The target is a Fis family transcriptional regulator from Colwelliaceae, or possibly one domain of it.

Target sequence: MNKQDKKFEKELIKALTHCCEQFKPEVDGFEWLTHTLNFSNIQQSIRIICVFESNIQLSNAIDKDDLTRMSNALVDCLKQLGITIKKPTQHIIFDSEENCDASHQGNWQQRLSEQYS

Starting antibody Fv, with each chain numbered sequentially: VH: EVKLVESGEGLVKPGGSLKLSCAASGFTFSLYAMSWVRQTPEKRLDWVAYIRTSGVFKYYADTVKGRFTISRDNARNTLYLQMSSLKSEDTAMYYCTRLKYFGIYIVMDVWGTGTTVTVSS VL: DIVMTQSQKFMSTSVGDRVSVTCKASQNIADSLAWYQQKSGQSPKVVIYSASTRFSGVPDRFTGSGSGTDFTLTISNVQSEDLAEYFCHQTNNNLWTFGGGTKLEIK

This is the structural model for those sequences.
Amino acid sequence: MNKQDKKFEKELIKALTHCCEQFKPEVDGFEWLTHTLNFSNIQQSIRIICVFESNIQLSNAIDKDDLTRMSNALVDCLKQLGITIKKPTQHIIFDSEENCDASHQGNWQQRLSEQYS
Amino acid sequence: EVKLVESGEGLVKPGGSLKLSCAASGFTFSLYAMSWVRQTPEKRLDWVAYIRTSGVFKYYADTVKGRFTISRDNARNTLYLQMSSLKSEDTAMYYCTRLKYFGIYIVMDVWGTGTTVTVSS
Amino acid sequence: DIVMTQSQKFMSTSVGDRVSVTCKASQNIADSLAWYQQKSGQSPKVVIYSASTRFSGVPDRFTGSGSGTDFTLTISNVQSEDLAEYFCHQTNNNLWTFGGGTKLEIK
Repeated sequence: MNKQDKKFEKELIKALTHCCEQFKPEVDGFEWLTHTLNFSNIQQSIRIICVFESNIQLSNAIDKDDLTRMSNALVDCLKQLGITIKKPTQHIIFDSEENCDASHQGNWQQRLSEQYS
Repeated sequence: EVKLVESGEGLVKPGGSLKLSCAASGFTFSLYAMSWVRQTPEKRLDWVAYIRTSGVFKYYADTVKGRFTISRDNARNTLYLQMSSLKSEDTAMYYCTRLKYFGIYIVMDVWGTGTTVTVSS
Repeated sequence: DIVMTQSQKFMSTSVGDRVSVTCKASQNIADSLAWYQQKSGQSPKVVIYSASTRFSGVPDRFTGSGSGTDFTLTISNVQSEDLAEYFCHQTNNNLWTFGGGTKLEIK
């Protein structure tokens, strides 16, 4: 990873951390988020994975339109970094610790590499 | 000021029970997963258990599974550890810790001062 | 369970020296590794997470390196306040484990 890539990712993490801190008190069940990307094609490869504690909380967040609000906020966040998302559903992904526990025994390194890379 | 204070220290016999409490202040307790970590007299650190924000999902070290129960009361900003069937190897200083996520990475970013459990015949 | 081994229980150093504390995992944990510092009479404090990321407020003389199974905490230009016990800790899955600790002493 070159110097420009490291600088960009630092700014990305800073911006995503800000969004994460805004979501936590406002979206019930939301726990944390992370990203994956390929520096050779950031625009098309970037994914933001938003993680909820449980599937029931995630379902409730859908019913409250919280996922749409989170997606819009993250799209705006990426736009300020020069990343334009045409199809948010391909880049903003919602998951849960419950799913990771069931399929990967809580191993997010493994789950991210197998399902979101 | 973010603060975690454990209580419930005791001297108990093998097979006995004890309940530890951890009072949290200076942050929104319900937004953080929490854990218990113990330090043996030999100074080894053993993770004991952790609990997610709602209190529904709980995880235990194999050495305490079935004997210890972690729980939380978000209205009272308190974390608990109910210990039963205590053994001499459970003798330790017990720390309450706050968990913080940096993406997938989990960090115990705040530790309490600890409370002592002694299991001796 | 993933066993975390710190083969050196004690290490001696002098102020101004460079010292490296090692930690080995019994299986691949990628970079899901943190380092904790514990000074005498105090609770542990996190120094490094994700194998190589310094926690807020940690001096840049602390560096973490490694991935997979072999990890190192390096302290350059050791200061007297760095004298402590250092523990590695993995969170690769739901069953977390600490290394046995390495006590750094001044000679």

All structures here are computed, and every statement about binding rests on a prediction, not a measurement.

The first round makes the light substitution W96L, and the modelled interface is essentially unchanged. Neither tryptophan nor leucine keeps steady contact from this CDR-L3 position, although light Asn94 loses its backbone hydrogen bond to target Gln105. The starting design remains the parent.

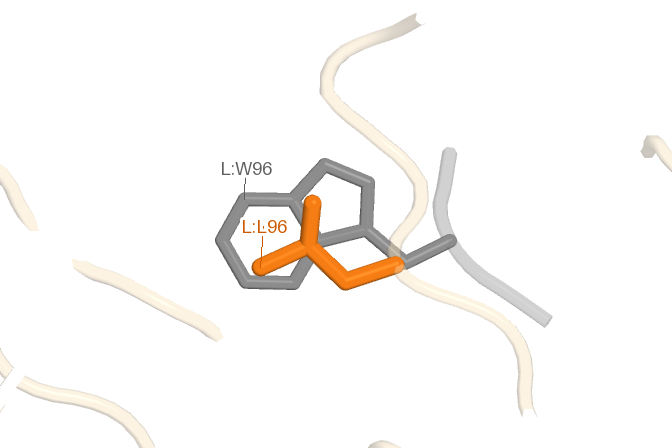
Light W96L, with the old side chain gray and the new one orange; target residues, otherwise blue, are too distant to be drawn. Dashes in these pictures mark polar contacts in a single prediction; the discussion ignores those that don't recur across predictions.

Heavy S54R and light A30Y are tried together, and the modelled interface deteriorates sharply. In the parent, heavy Ser54 hydrogen-bonds to target Glu53 and light Ala30 rests against target Gln109. The variant cannot be placed reliably on the target, so this round cannot show which enlargement is responsible.

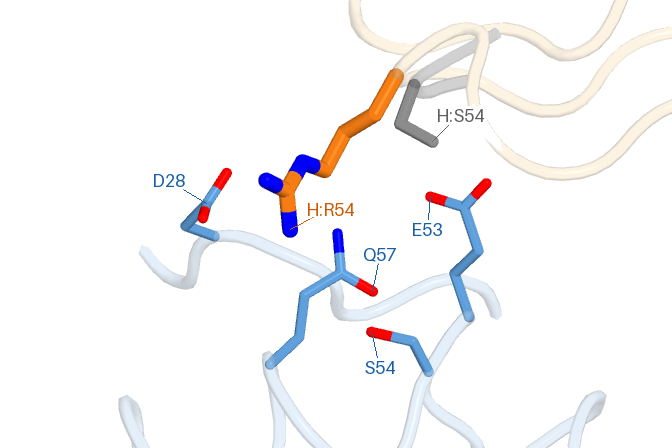
Heavy S54R with target Asp28, Glu53, Ser54 and Gln57.

Heavy F57N is computed to be strongly unfavorable. The CDR-H2 phenylalanine lies across target Glu53, Ser54 and Glu98, whereas asparagine reaches only Glu53. Its new hydrogen bond there apparently cannot replace the broad surface of the ring.

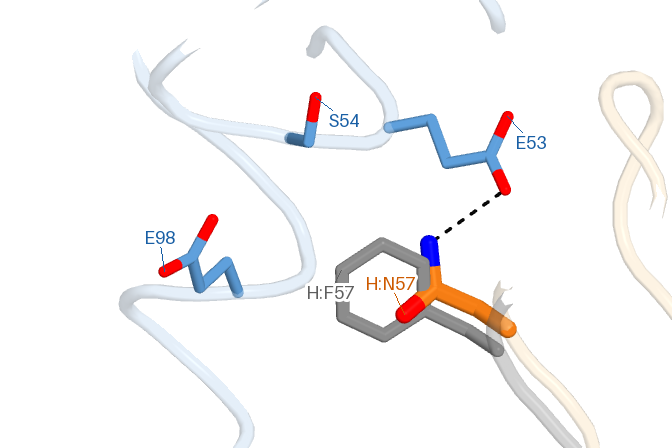
Heavy F57N with target Glu53, Ser54 and Glu98.

With heavy Y32M, the modelled interface holds level. Both side chains merely graze target Lys24 from CDR-H1, which suggests that little depends on them. Heavy Leu31 gains a backbone hydrogen bond to that lysine, but the parent is retained.

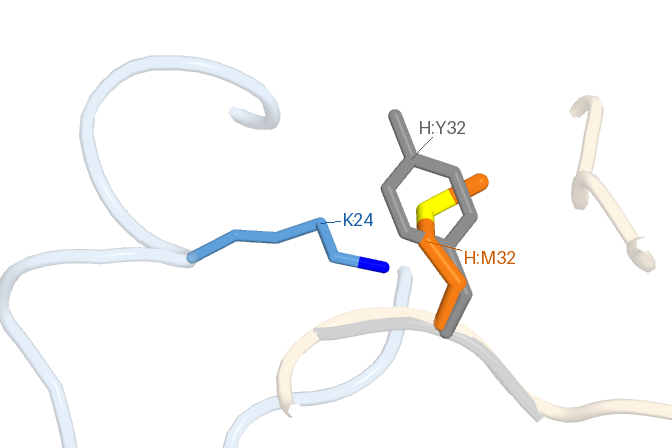
Heavy Y32M beside target Lys24.

The next round pairs heavy G55K with heavy F57D and is computed to be very unfavorable. No dependable pose emerges. Aspartate would remove the ring and bring negative charge toward target Glu53 and Glu98, while lysine replaces a flexible glycine that scarcely meets Glu53. Either could disturb CDR-H2.

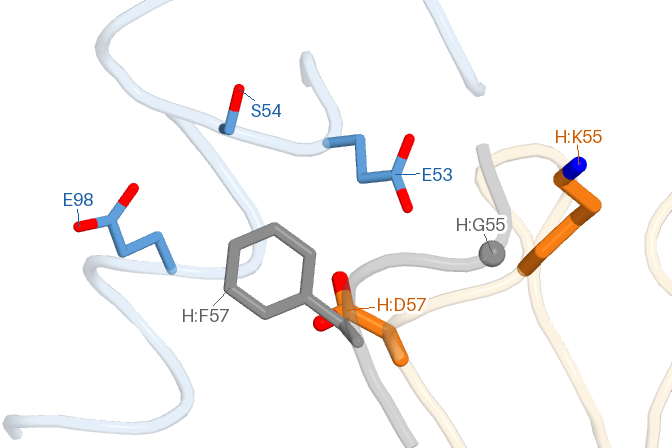
Heavy G55K and F57D with target Glu53, Ser54 and Glu98.

When heavy S54R is made alone, the modelled interface improves, and the variant becomes the parent. Where serine hydrogen-bonded to target Glu53, arginine forms salt bridges with Asp28, Glu31 and Glu53, its long cationic side chain plausibly suiting this acidic patch. The pose shifts: heavy Phe57 leaves target Ser54 and gains Glu97 and Asp101, while heavy Tyr59 loses its hydrogen bond to Asp101. The earlier paired deterioration therefore points to light A30Y, alone or in combination with the arginine.

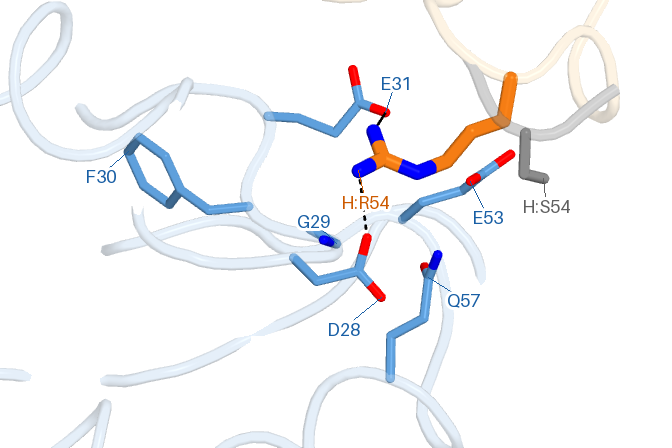
Heavy S54R with target Asp28, Gly29, Phe30, Glu31, Glu53 and Gln57.

Combining heavy Y105W with light T53I makes the modelled interface deteriorate severely. Tryptophan keeps the tyrosine's contact with target Ile13 and adds His35, and isoleucine presses on target Lys10, which threonine hardly reached. Meanwhile light Ser52 loses its hydrogen bonds to Lys10. The added bulk may displace this polar contact, though neither substitution can be singled out.

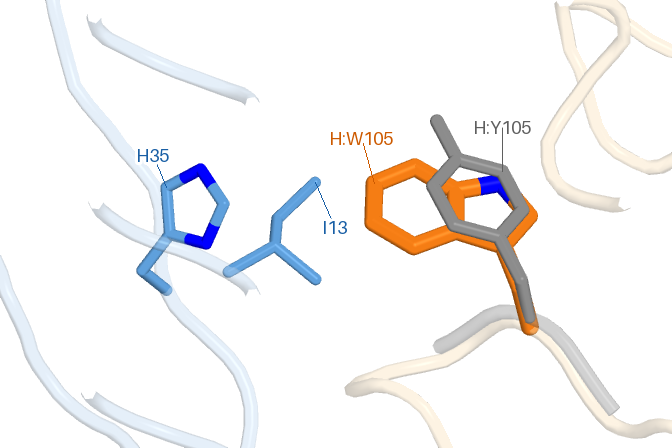
Heavy Y105W with target Ile13 and His35.

Light S32H is computed to be unfavorable. Histidine preserves the CDR-L1 serine's hydrogen bond to target Gln109 and also packs against that residue. The contacts do not account for the decline, although the ring may be a poor fit in a space suited to serine.

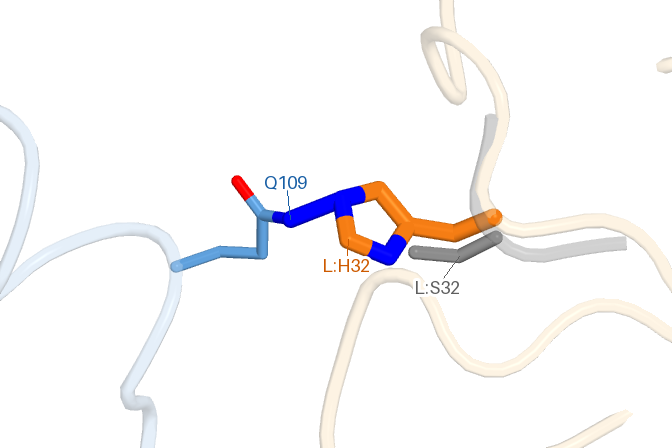
Light S32H beside target Gln109.

Heavy V56L and light N92Y enter together, the modelled interface improves, and both are carried forward. Heavy Val56 only brushed target Glu53, but leucine packs against it and makes a backbone hydrogen bond. In CDR-L3, tyrosine settles on target Gln109, with which asparagine had little contact. Heavy Arg52 and Thr53 also engage Glu53, while heavy Arg54 gives up its salt bridge to it. Fuller packing at either site could explain the gain.

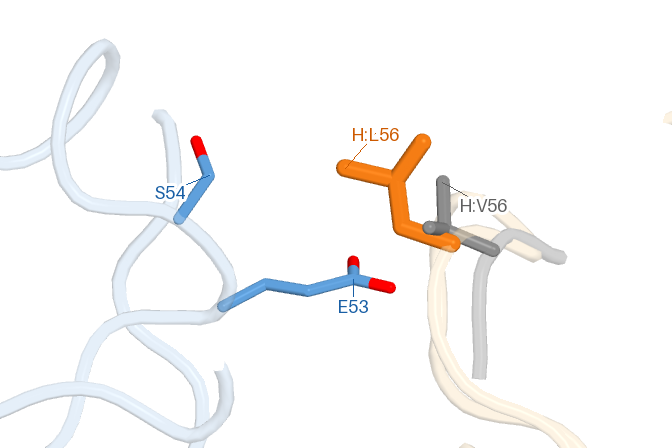
Heavy V56L with target Glu53 and Ser54.

The modelled interface deteriorates markedly with heavy F57L. Leucine retains target Glu53 and Glu97, adding a backbone hydrogen bond to the former, but no longer covers Glu98 or Asp101. Taken with the asparagine result, this suggests that the position needs the breadth of an aromatic ring, and that hydrophobicity alone is insufficient.

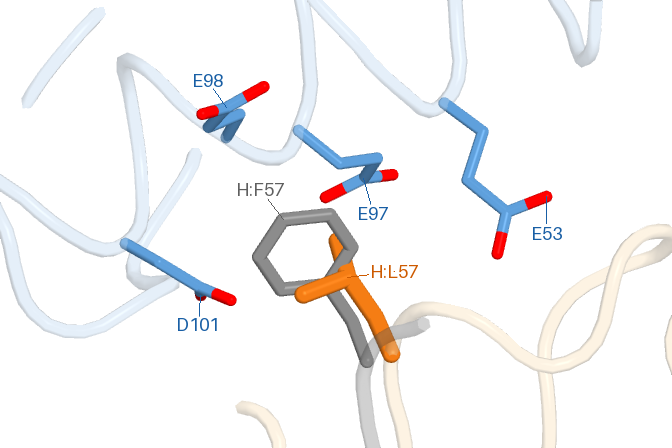
Heavy F57L with target Glu53, Glu97, Glu98 and Asp101.

Light S52K is computed to be highly unfavorable. The CDR-L2 serine hydrogen-bonds to target Lys10, and the replacement has no stable contact with the target. Loss of those bonds, perhaps compounded by repulsion between the lysines, is a likely cause.

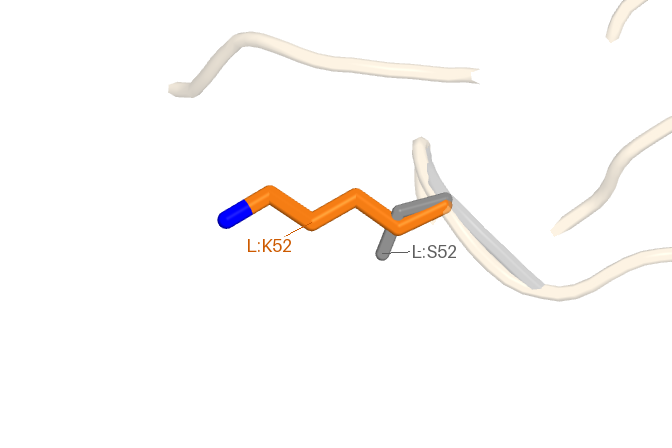
Light S52K, with the old binder laid onto the new pose and no target residue near enough to draw.

In the round joining heavy T53R and light N94L, the modelled interface deteriorates greatly. Threonine hydrogen-bonded to target Glu31 and Glu53; arginine instead forms a salt bridge with Glu31 and bonds to the backbone of Lys24 and Phe30, while heavy Arg52 loses its packing on both glutamates. Light Leu94 gives up the asparagine's hydrogen bond to the target Gln105 backbone and its contact with Gly106. Either the rearranged CDR-H2 or the detached CDR-L3 residue could outweigh the new bonds.

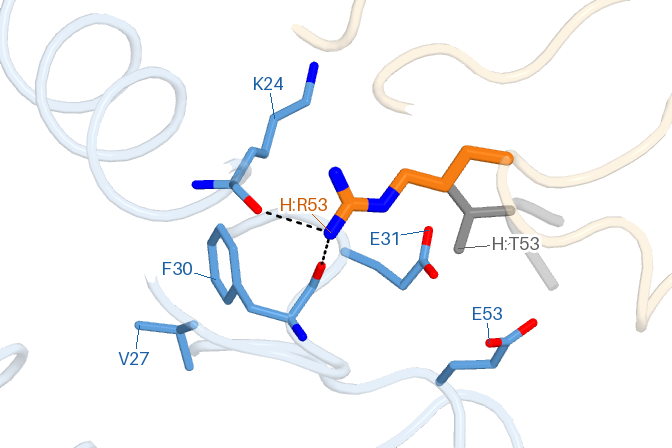
Heavy T53R with target Lys24, Val27, Phe30, Glu31 and Glu53.

Heavy F102D is computed to be strongly unfavorable. Phenylalanine in CDR-H3 leans on Thr17 in a target helix, whereas the short, charged aspartate finds no lasting partner. Contacts also change in CDR-H2, so the ring may help to hold the overall pose.

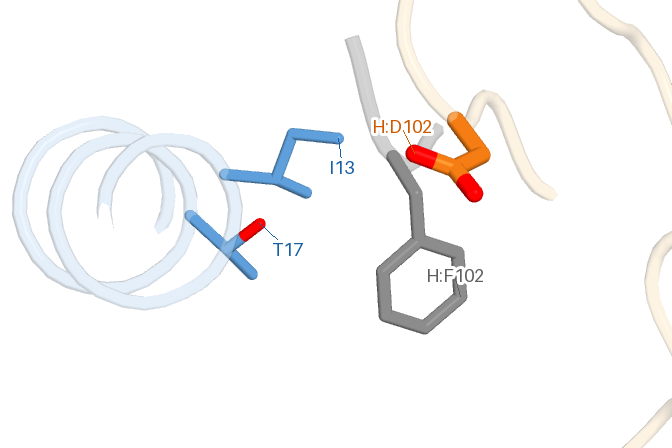
Heavy F102D with target Ile13 and Thr17.

Heavy L56Y leaves the modelled interface about as it was, and leucine stays. Tyrosine keeps the packing and backbone hydrogen bond at target Glu53 and extends to Ser54, while heavy Arg52 loses its packing on Glu31. The position seems to accept a ring without profiting from it.

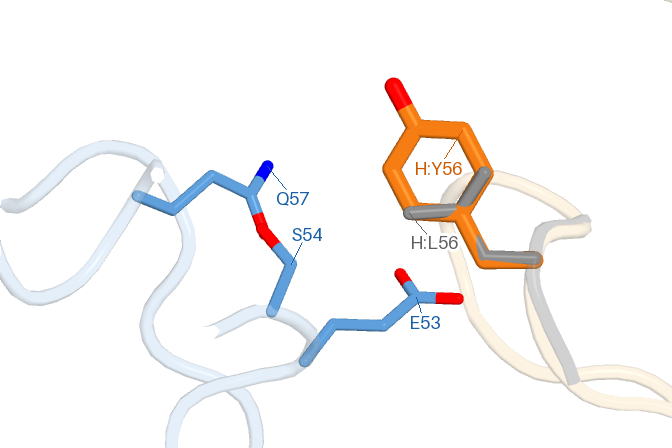
Heavy L56Y with target Glu53, Ser54 and Gln57.

With heavy I104V and heavy Y105K, the modelled interface deteriorates steeply. Valine still meets target Trp32, Thr34 and Leu112 but misses Trp108 and Gln109, which isoleucine reached. Lysine abandons the tyrosine's contact with target Ile13 and only skims Gln109. Both substitutions reduce nonpolar contact by CDR-H3, a plausible explanation, though their shares are unknown.

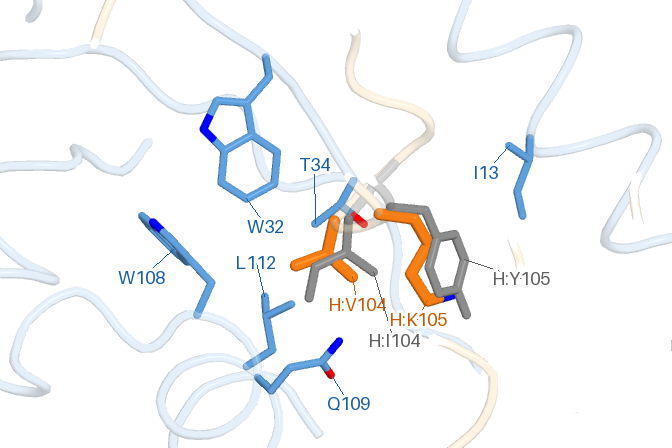
Heavy I104V and Y105K with target Ile13, Trp32, Thr34, Trp108, Gln109 and Leu112.

Heavy G103D is computed to be favorable and joins the parent. Glycine sat close to target Ile13, Thr17 and the strand from Trp32 to Thr34 while making little contact. Aspartate packs against Ile13 and Thr34 and hydrogen-bonds to Thr34 and His35. It appears to fill a vacancy where polar partners await its carboxylate, offsetting the loss of heavy Ile104's backbone bond to Thr34 and contact with Leu112.

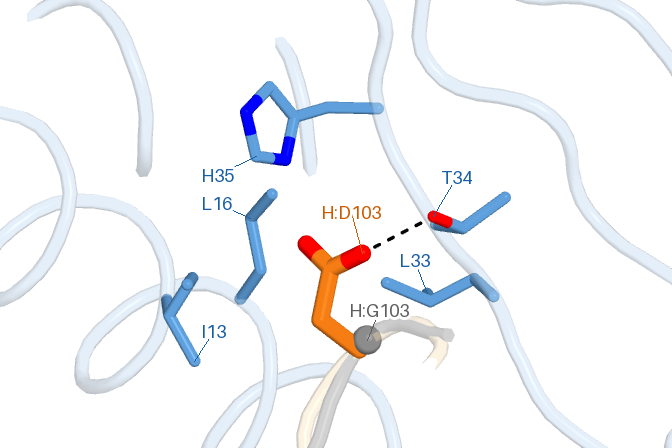
Heavy G103D with target Ile13, Leu16, Leu33, Thr34 and His35.

Heavy R52N with heavy L56F is computed to be roughly neutral, and the parent stands. Asparagine trades the arginine's salt bridges to target Glu31 and Glu97 for hydrogen bonds to Glu31 and Glu53. Phenylalanine packs on Glu53 without the leucine's backbone bond. The salt bridges may be replaceable, although opposing effects of the substitutions could cancel.

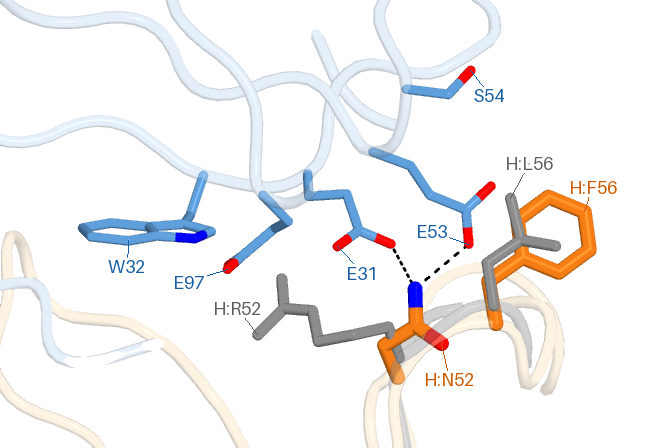
Heavy R52N and L56F with target Glu31, Trp32, Glu53, Ser54 and Glu97.

The best design carries heavy S54R, V56L and G103D together with light N92Y, and its confidently modelled interface improves greatly on the starting one.

Final sequence: VH: EVKLVESGEGLVKPGGSLKLSCAASGFTFSLYAMSWVRQTPEKRLDWVAYIRTRGLFKYYADTVKGRFTISRDNARNTLYLQMSSLKSEDTAMYYCTRLKYFDIYIVMDVWGTGTTVTVSS VL: DIVMTQSQKFMSTSVGDRVSVTCKASQNIADSLAWYQQKSGQSPKVVIYSASTRFSGVPDRFTGSGSGTDFTLTISNVQSEDLAEYFCHQTYNNLWTFGGGTKLEIK

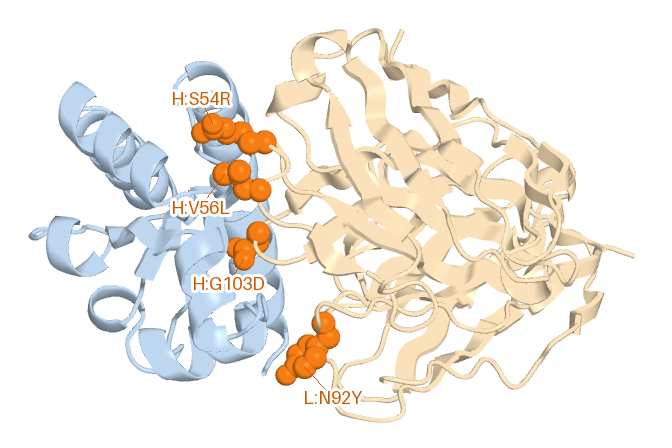
The final complex, with the target pale blue, the binder pale orange and the side chains that differ from the start as orange spheres.

The predictions favor a binder whose CDR-H2 covers the target's acidic surface at Glu31, Glu53, Glu97, Glu98 and Asp101. Heavy position 57 prefers phenylalanine to the smaller residues tried, and position 56 accepts leucine or tyrosine. Arginine is favored at heavy position 54, although the final model shows it packing and making a backbone bond at Glu53 without its initial salt bridges, so charge may be only part of its value.

In CDR-H3, the favored arrangement has heavy Phe102 on target Thr17, heavy Ile104 on Trp32, Trp108 and Gln109, and heavy Tyr105 on Ile13. Among these bulky side chains, heavy Asp103 supplies a short hydrogen-bond acceptor for target Thr34 and His35. On the light chain, the models favor small serines at positions 32 and 52, facing target Gln109 and Lys10, and the best design also has light Tyr92 on Gln109 and light Asn94 bonded to the backbone of Gln105 and Gly106.

The predictions argue against shrinking heavy Phe57, putting aspartate at heavy position 102, or enlarging the light serines that already hydrogen-bond to the target. Extra contacts alone do not ensure a better modelled interface, and the substitutions that improve it mostly add bulk where the parent makes little contact.